The target is a bacterial DUF2442 domain-containing protein.

Target sequence: MIPDVIDFEILADYKIKVKLSNGKTGIFDVAPYLDKGIFTELKDYNYFKRARIEFGTIVWPNEQDFSPETIEIKMKEIEHNKPLQQTA

Starting minibinder: GEEEKEKAAEILRKMIELFEGVLPEVAPFLSEEQKEEAEEVVAELKEKVDAGEDAEELIEYLIRFMRALLDDIELMEKRFDLMKKFRKVMQ

Computed backbone of the complex, before any changes:
Amino acid sequence: MIPDVIDFEILADYKIKVKLSNGKTGIFDVAPYLDKGIFTELKDYNYFKRARIEFGTIVWPNEQDFSPETIEIKMKEIEHNKPLQQTA
Amino acid sequence: GEEEKEKAAEILRKMIELFEGVLPEVAPFLSEEQKEEAEEVVAELKEKVDAGEDAEELIEYLIRFMRALLDDIELMEKRFDLMKKFRKVMQ
Repeated sequence: MIPDVIDFEILADYKIKVKLSNGKTGIFDVAPYLDKGIFTELKDYNYFKRARIEFGTIVWPNEQDFSPETIEIKMKEIEHNKPLQQTA
Repeated sequence: GEEEKEKAAEILRKMIELFEGVLPEVAPFLSEEQKEEAEEVVAELKEKVDAGEDAEELIEYLIRFMRALLDDIELMEKRFDLMKKFRKVMQ
């Protein structure tokens, strides 16, 4: 099942803390993309902060986006929720 | 209501047409499996909107599918342009 982005927090240096629907949390670094065509607009930090969640991913007002799969693959995972351990 | 459902269906039909129009341009960057999947999704969406299925859910599905399909560095500009066209139709 493809995870959704369910929450995020804008951090310094073009990093975004991301929480995925599969329980993973990580830091997605946008800086490597800032020189690539449609993403150059994100260099304006006031614009960068205007990110929103739409249909399970992060989108900016002029429609720049990252797929949830790209975010999951590229983010540096910092926390992974585990299911409660069953007693058997 | 009924009027909102018909408006959403009209929006979806326009979006399907826009998506279909991009497929020849992006085809060189897609695998044969991806091309077949895109054609199947287009056909399925046309069939479902004509059958009166919930167009708002189908719009979300198309956007999610398009974003996943065009998820490559060579396709980023096409995805961006197409999403802008989608947004304009959805207004």

All structures and binding effects described here were computed, and none has been tested in the lab.

The first variant carried E60K/I73D. In the starting binder, Glu60 on helix 3 rested against the target's Phe55, and Ile73 on helix 4 against its Lys36. The pair was predicted to weaken binding. Lys60 still reached Phe55, but Asp73 found no lasting partner, perhaps because a short, charged side chain is a poor substitute for a hydrophobic one. The binder's Arg64 also stopped leaning on Phe55, and its Arg67 lost a salt bridge to target Glu54.

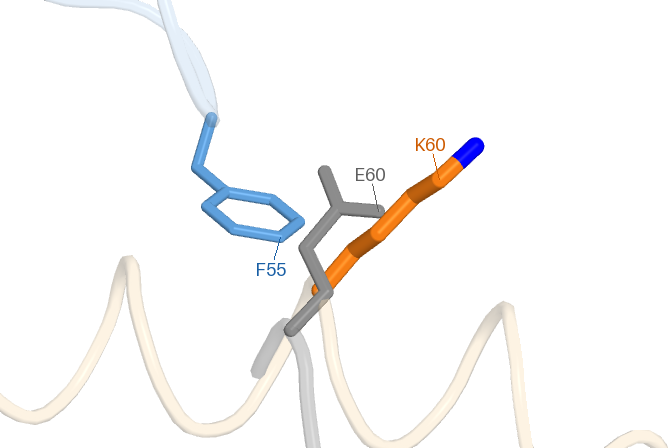
E60K beside target Phe55, with the old side chain in gray, the new one in orange and target residues in blue. The close-ups each come from a single predicted structure, whose polar contacts are dashed; the text follows the consensus of the predictions, so the two can differ.

Next came R67H/E77F, again on the starting sequence. Arg67 formed salt bridges with the target's Glu54 and Asp65 and lay against Thr57, while Glu77 only grazed target Ile38. This variant ranked far lower and could not be placed reliably on the target. Histidine, shorter and mostly neutral, probably could not span the two carboxylates.

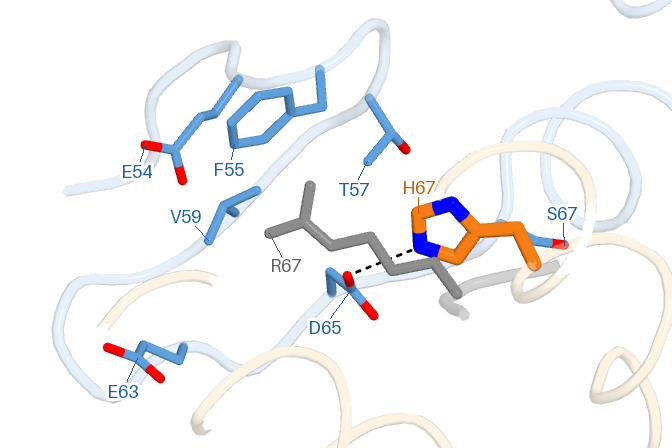
R67H among target residues including Glu54, Thr57 and Asp65.

R67L/M76V changed the same arginine along with Met76, which touched the target's Phe39. The modelled interaction got much weaker, leaving no dependable binding mode. Leucine offers no charge to an acidic patch, and β-branched valine is less comfortable in a helix, so either may have contributed.

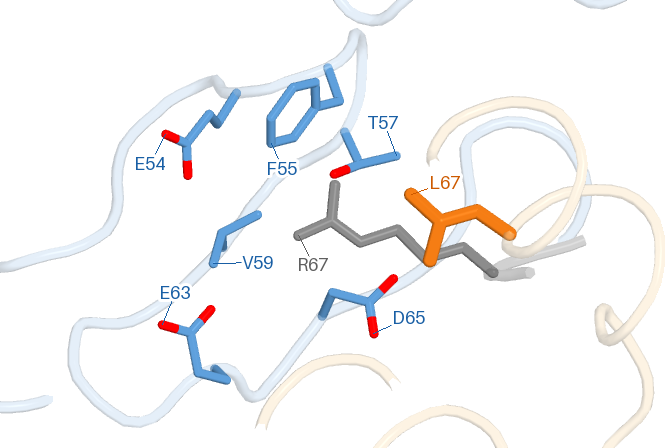
R67L near target Glu54, Phe55, Thr57 and Asp65.

R64T/R87N replaced two other arginines. Arg64 paired with the target's Asp4, lay against Phe55 and hydrogen-bonded to that residue's backbone. Arg87, on helix 4, bridged target Glu54 and Glu63, close to the like-charged Arg52. The variant badly underperformed in silico, and its docking was uncertain. Both replacements are short and neutral, which likely removed electrostatic anchors from both helices.

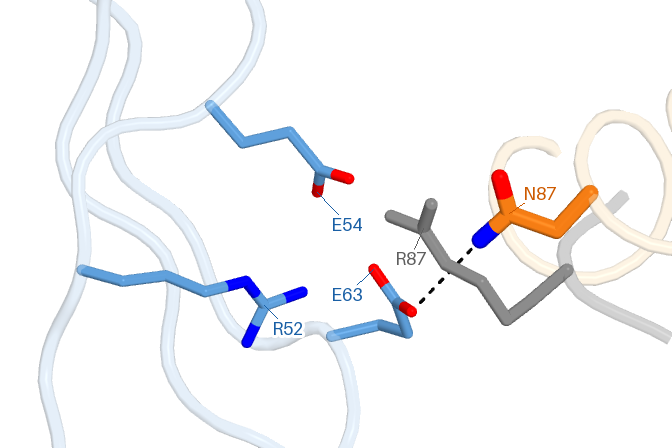
R87N with target Arg52, Glu54 and Glu63.

In R64Q/R67V, both mutations fell on helix 3, at the arginines serving the target's Asp4, Glu54 and Asp65. They were predicted to be highly damaging, and no convincing complex emerged. Glutamine can donate hydrogen bonds, but neither it nor valine can form a salt bridge, a plausible cause of the loss.

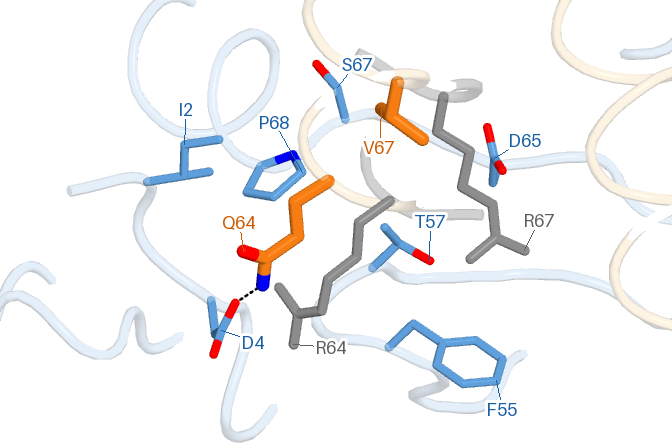
R64Q and R67V near target Asp4, Phe55, Thr57 and Asp65.

R64P/R87E altered the arginine facing target Asp4 and the one between target Glu54 and Glu63. Predicted binding fell sharply, with no trustworthy geometry to inspect. Proline tends to disrupt helices, and Glu87 would presumably be repelled by the acids that attracted arginine.

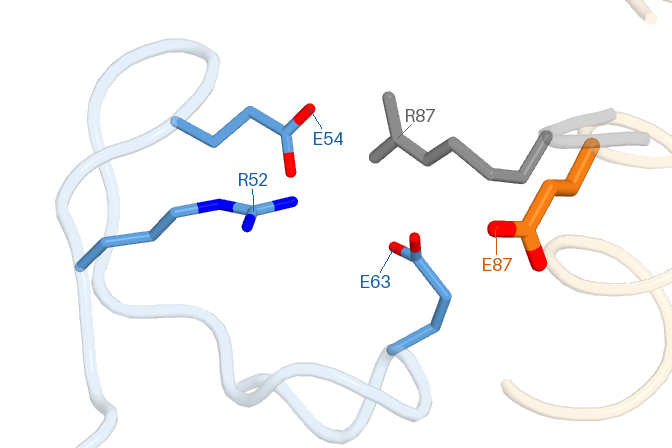
R87E alongside target Arg52, Glu54 and Glu63.

R79H/R87M removed Arg79, a helix 4 salt-bridge partner of target Asp65, together with the arginine bridging target Glu54 and Glu63. It ranked far below the parent sequence, and its position on the target was unresolved. Methionine keeps much of arginine's length, so lost charge at one or both sites seemed the likelier explanation.

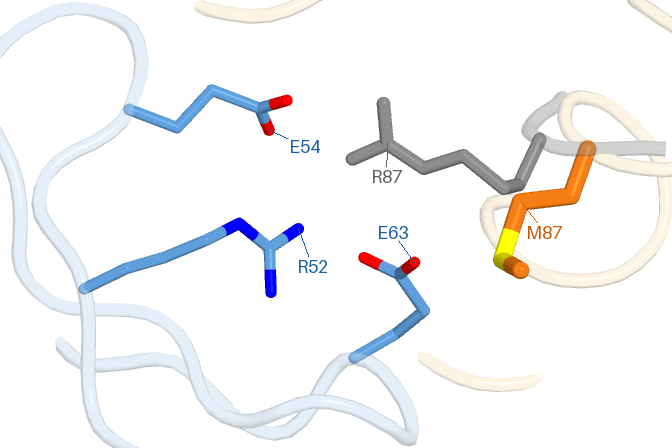
R87M laid onto the earlier design's pose, with target Arg52, Glu54 and Glu63.

With R79T/K84H, the binder exchanged that same partner of target Asp65, plus Lys84, which sat against target Glu63. These mutations were predicted to weaken binding greatly. No reliable arrangement was found, possibly because helix 4 now brought less positive charge to an acidic surface.

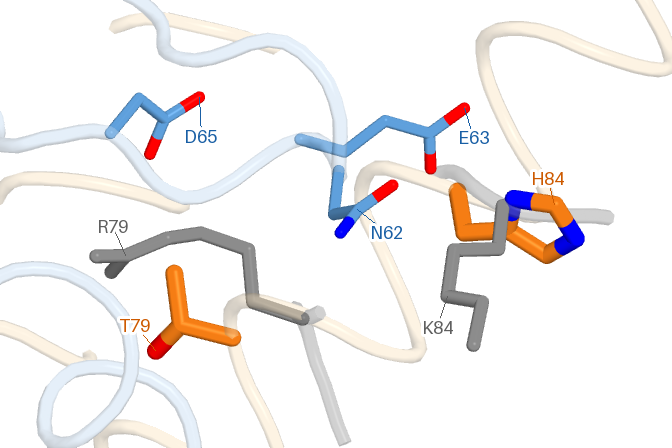
R79T and K84H with target Asn62, Glu63 and Asp65.

V49L/F80A combined a helix 2 position that had no consistent target contact with Phe80, whose side chain met the target's Ile38, Glu63 and Gln64. The variant outperformed the starting design in silico and became the parent sequence. Leu49 also stayed off the interface, and Ala80 touched only Glu63, so the contacts did not explain the gain. A bulky ring may have suited this partly polar spot poorly, or leucine may have steadied the binder's fold.

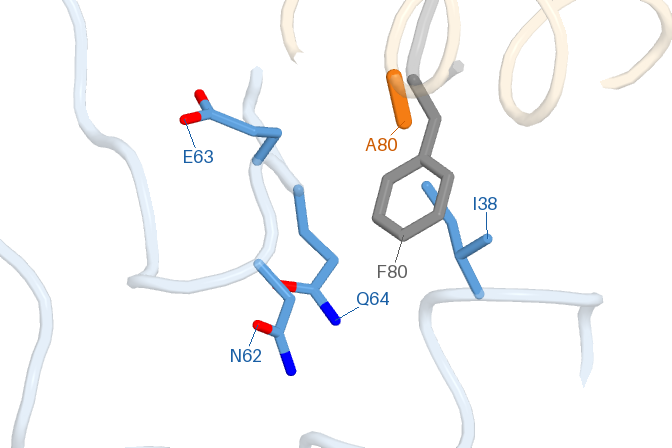
F80A beside target Ile38, Asn62, Glu63 and Gln64.

On that background came R64Y/A68G. Arg64 was paired with target Asp4 and rested on Phe55, whereas Ala68 had no regular partner. The modelled interaction got weaker. Tyr64 stayed against Phe55 and hydrogen-bonded to its backbone and to Asp4. The binder's Arg67 gained contacts with target Ser67 and the Phe55 backbone but lost its salt bridge to Glu54. Neutral hydrogen bonds may not have repaid the lost charge pairs, and glycine could have loosened helix 3.

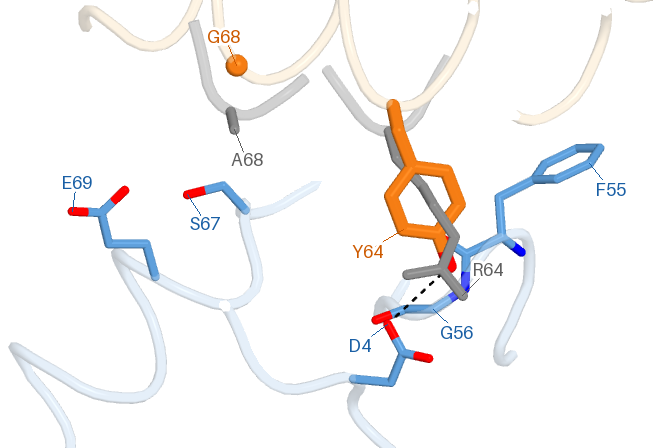
R64Y and A68G near target Asp4, Phe55, Ser67 and Glu69.

R67P/R79K changed both arginines that paired with target Asp65. In the parent sequence, Arg67 also held the side chain and backbone of target Glu54, and Arg79 reached the Asp65 backbone. The variant ranked much lower and lacked a credible bound structure. Lysine preserves charge, making a proline within helix 3 the stronger suspect, though the two were not separated.

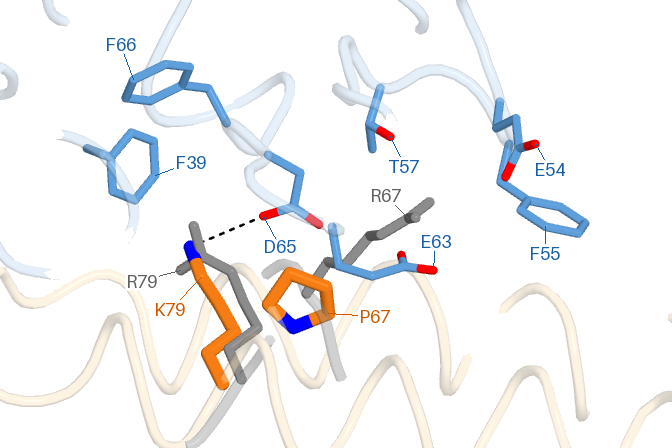
R67P and R79K with target residues including Phe39, Glu54 and Asp65.

A68R/M76A lengthened the unengaged Ala68 and shortened Met76, the neighbor of target Phe39. Together they were predicted to strengthen binding substantially, and both were carried forward. Arg68 reached the target's Ile2 and Glu69, Ala76 nestled against both Ile38 and Phe39, and the binder's Ile73 now met Phe39 too. The smaller side chain probably let helix 4 sit closer, while the long arginine may have helped by extending the interface.

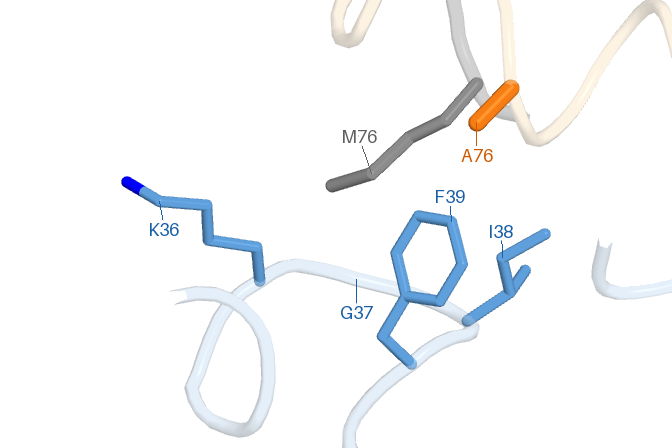
M76A next to target Lys36, Gly37, Ile38 and Phe39.

R64E/R87Q was made on this new parent sequence, where Arg64 still held target Asp4 and Phe55, and Arg87 still bridged target Glu54 and Glu63. It underperformed by a wide margin in silico, with no well-defined placement. An acid facing Asp4 would likely be repelled, and glutamine could not replace the salt bridges.

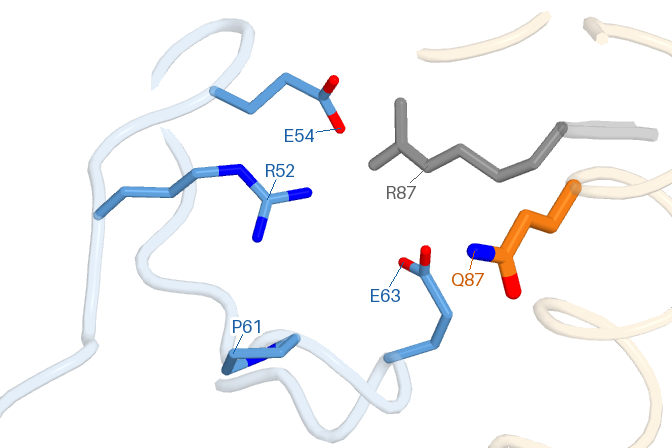
R87Q superimposed on the earlier design's pose, near target Arg52, Glu54 and Glu63.

R64S/R67Y swapped out the helix 3 arginines that engaged the target's Asp4, Glu54, Phe55 and Asp65. The computed interaction became far weaker. Ser64 only brushed Phe55, while Tyr67 lay across Phe55, Thr57 and Asp65 without any salt bridge. The binder's Asp71 lost its hydrogen bonds to target Ser67 and Thr70, and its Ile73 traded target Lys36 for Tyr33. Covering this surface was apparently no substitute for matching its charge.

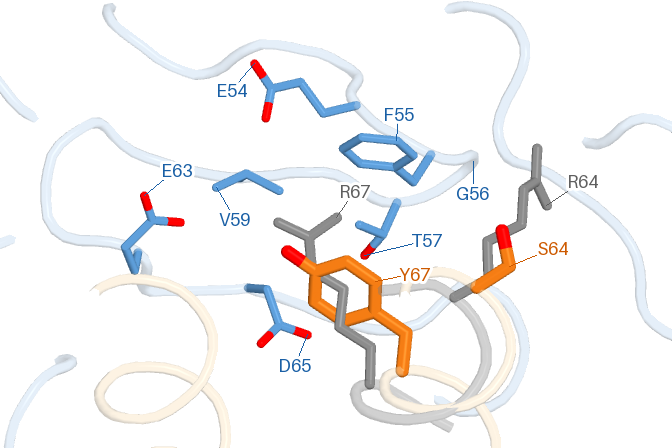
R64S and R67Y near target Glu54, Phe55, Thr57 and Asp65.

A76M/A80F restored the original residues where Ala76 touched target Ile38 and Phe39, and Ala80 touched target Glu63. The reversal was predicted to be severely damaging. Met76 and Phe80 resumed their old contacts, but the binder's Ile73, Glu77 and Lys84 lost hold of the target's Phe39, Ile38 and Asn62, respectively. Since Leu49 and Arg68 remained, the comparison pointed to one or both alanines, whose small size probably let neighboring residues reach the target.

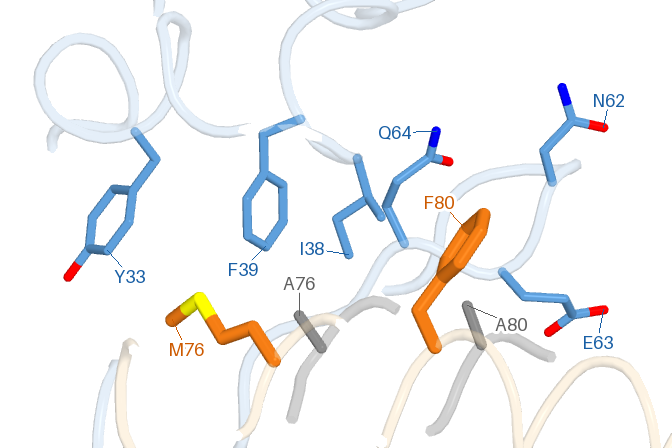
A76M and A80F among target residues including Ile38, Phe39, Glu63 and Gln64.

E60K/D71E changed Glu60, beside target Phe55, and the loop residue Asp71, which hydrogen-bonded to target Ser67 and Thr70 near the like-charged Glu69. This variant ranked lower. Both new residues kept those contacts, and the binder's Arg79 regained a hydrogen bond to the target's Asp65 backbone. However, binder Arg64 no longer rested on Phe55, and Arg67 lost its salt bridge to target Glu54. The same losses accompanied E60K earlier, suggesting that Lys60 unsettled the nearby arginines.

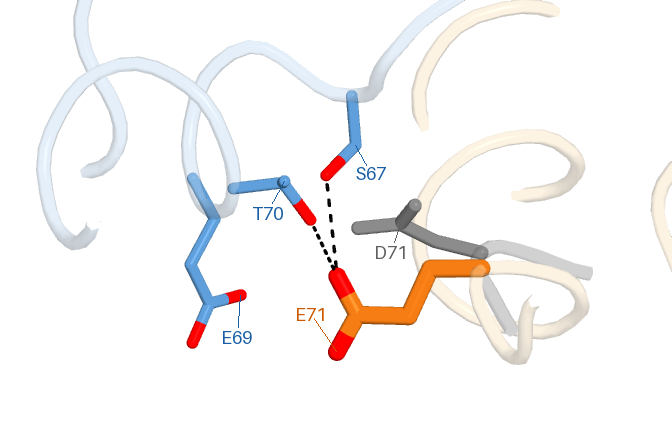
D71E with target Ser67, Glu69 and Thr70.

The best design overall carried V49L/A68R/M76A/F80A. It ranked far above the starting binder and had a confidently predicted interface.

Final sequence: GEEEKEKAAEILRKMIELFEGVLPEVAPFLSEEQKEEAEEVVAELKEKLDAGEDAEELIEYLIRFMRRLLDDIELAEKRADLMKKFRKVMQ

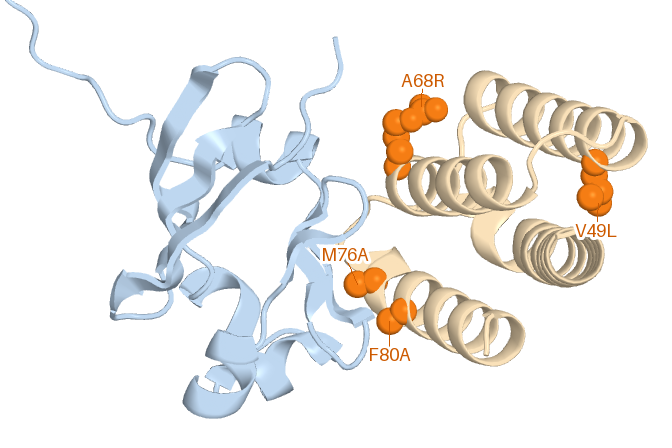
The final complex, with the target in pale blue, the binder in pale orange and the mutated side chains as orange spheres.

For this target, the predictions favored long, positive side chains facing its acids: binder Arg64 at target Asp4, Arg67 at Glu54 and Asp65, Arg79 at Asp65, and Arg87 at Glu54 and Glu63. Every variant that replaced any of them ranked lower, although none was changed alone. The preferred design also used Arg68 to reach target Ile2 and Glu69, Asp71 to hydrogen-bond with target Ser67 and Thr70, and hydrophobic Ile73 against target Lys36 and Phe39.

At binder positions 76 and 80, the models favored a pair of alanines, which seemed to let helix 4 lie close to the target's Ile38, Phe39 and Glu63. They argued against restoring bulk at both sites, and against neutral residues, acids or proline in place of the anchoring arginines. More tentatively, they disfavored lysine at binder position 60 and aspartate at 73.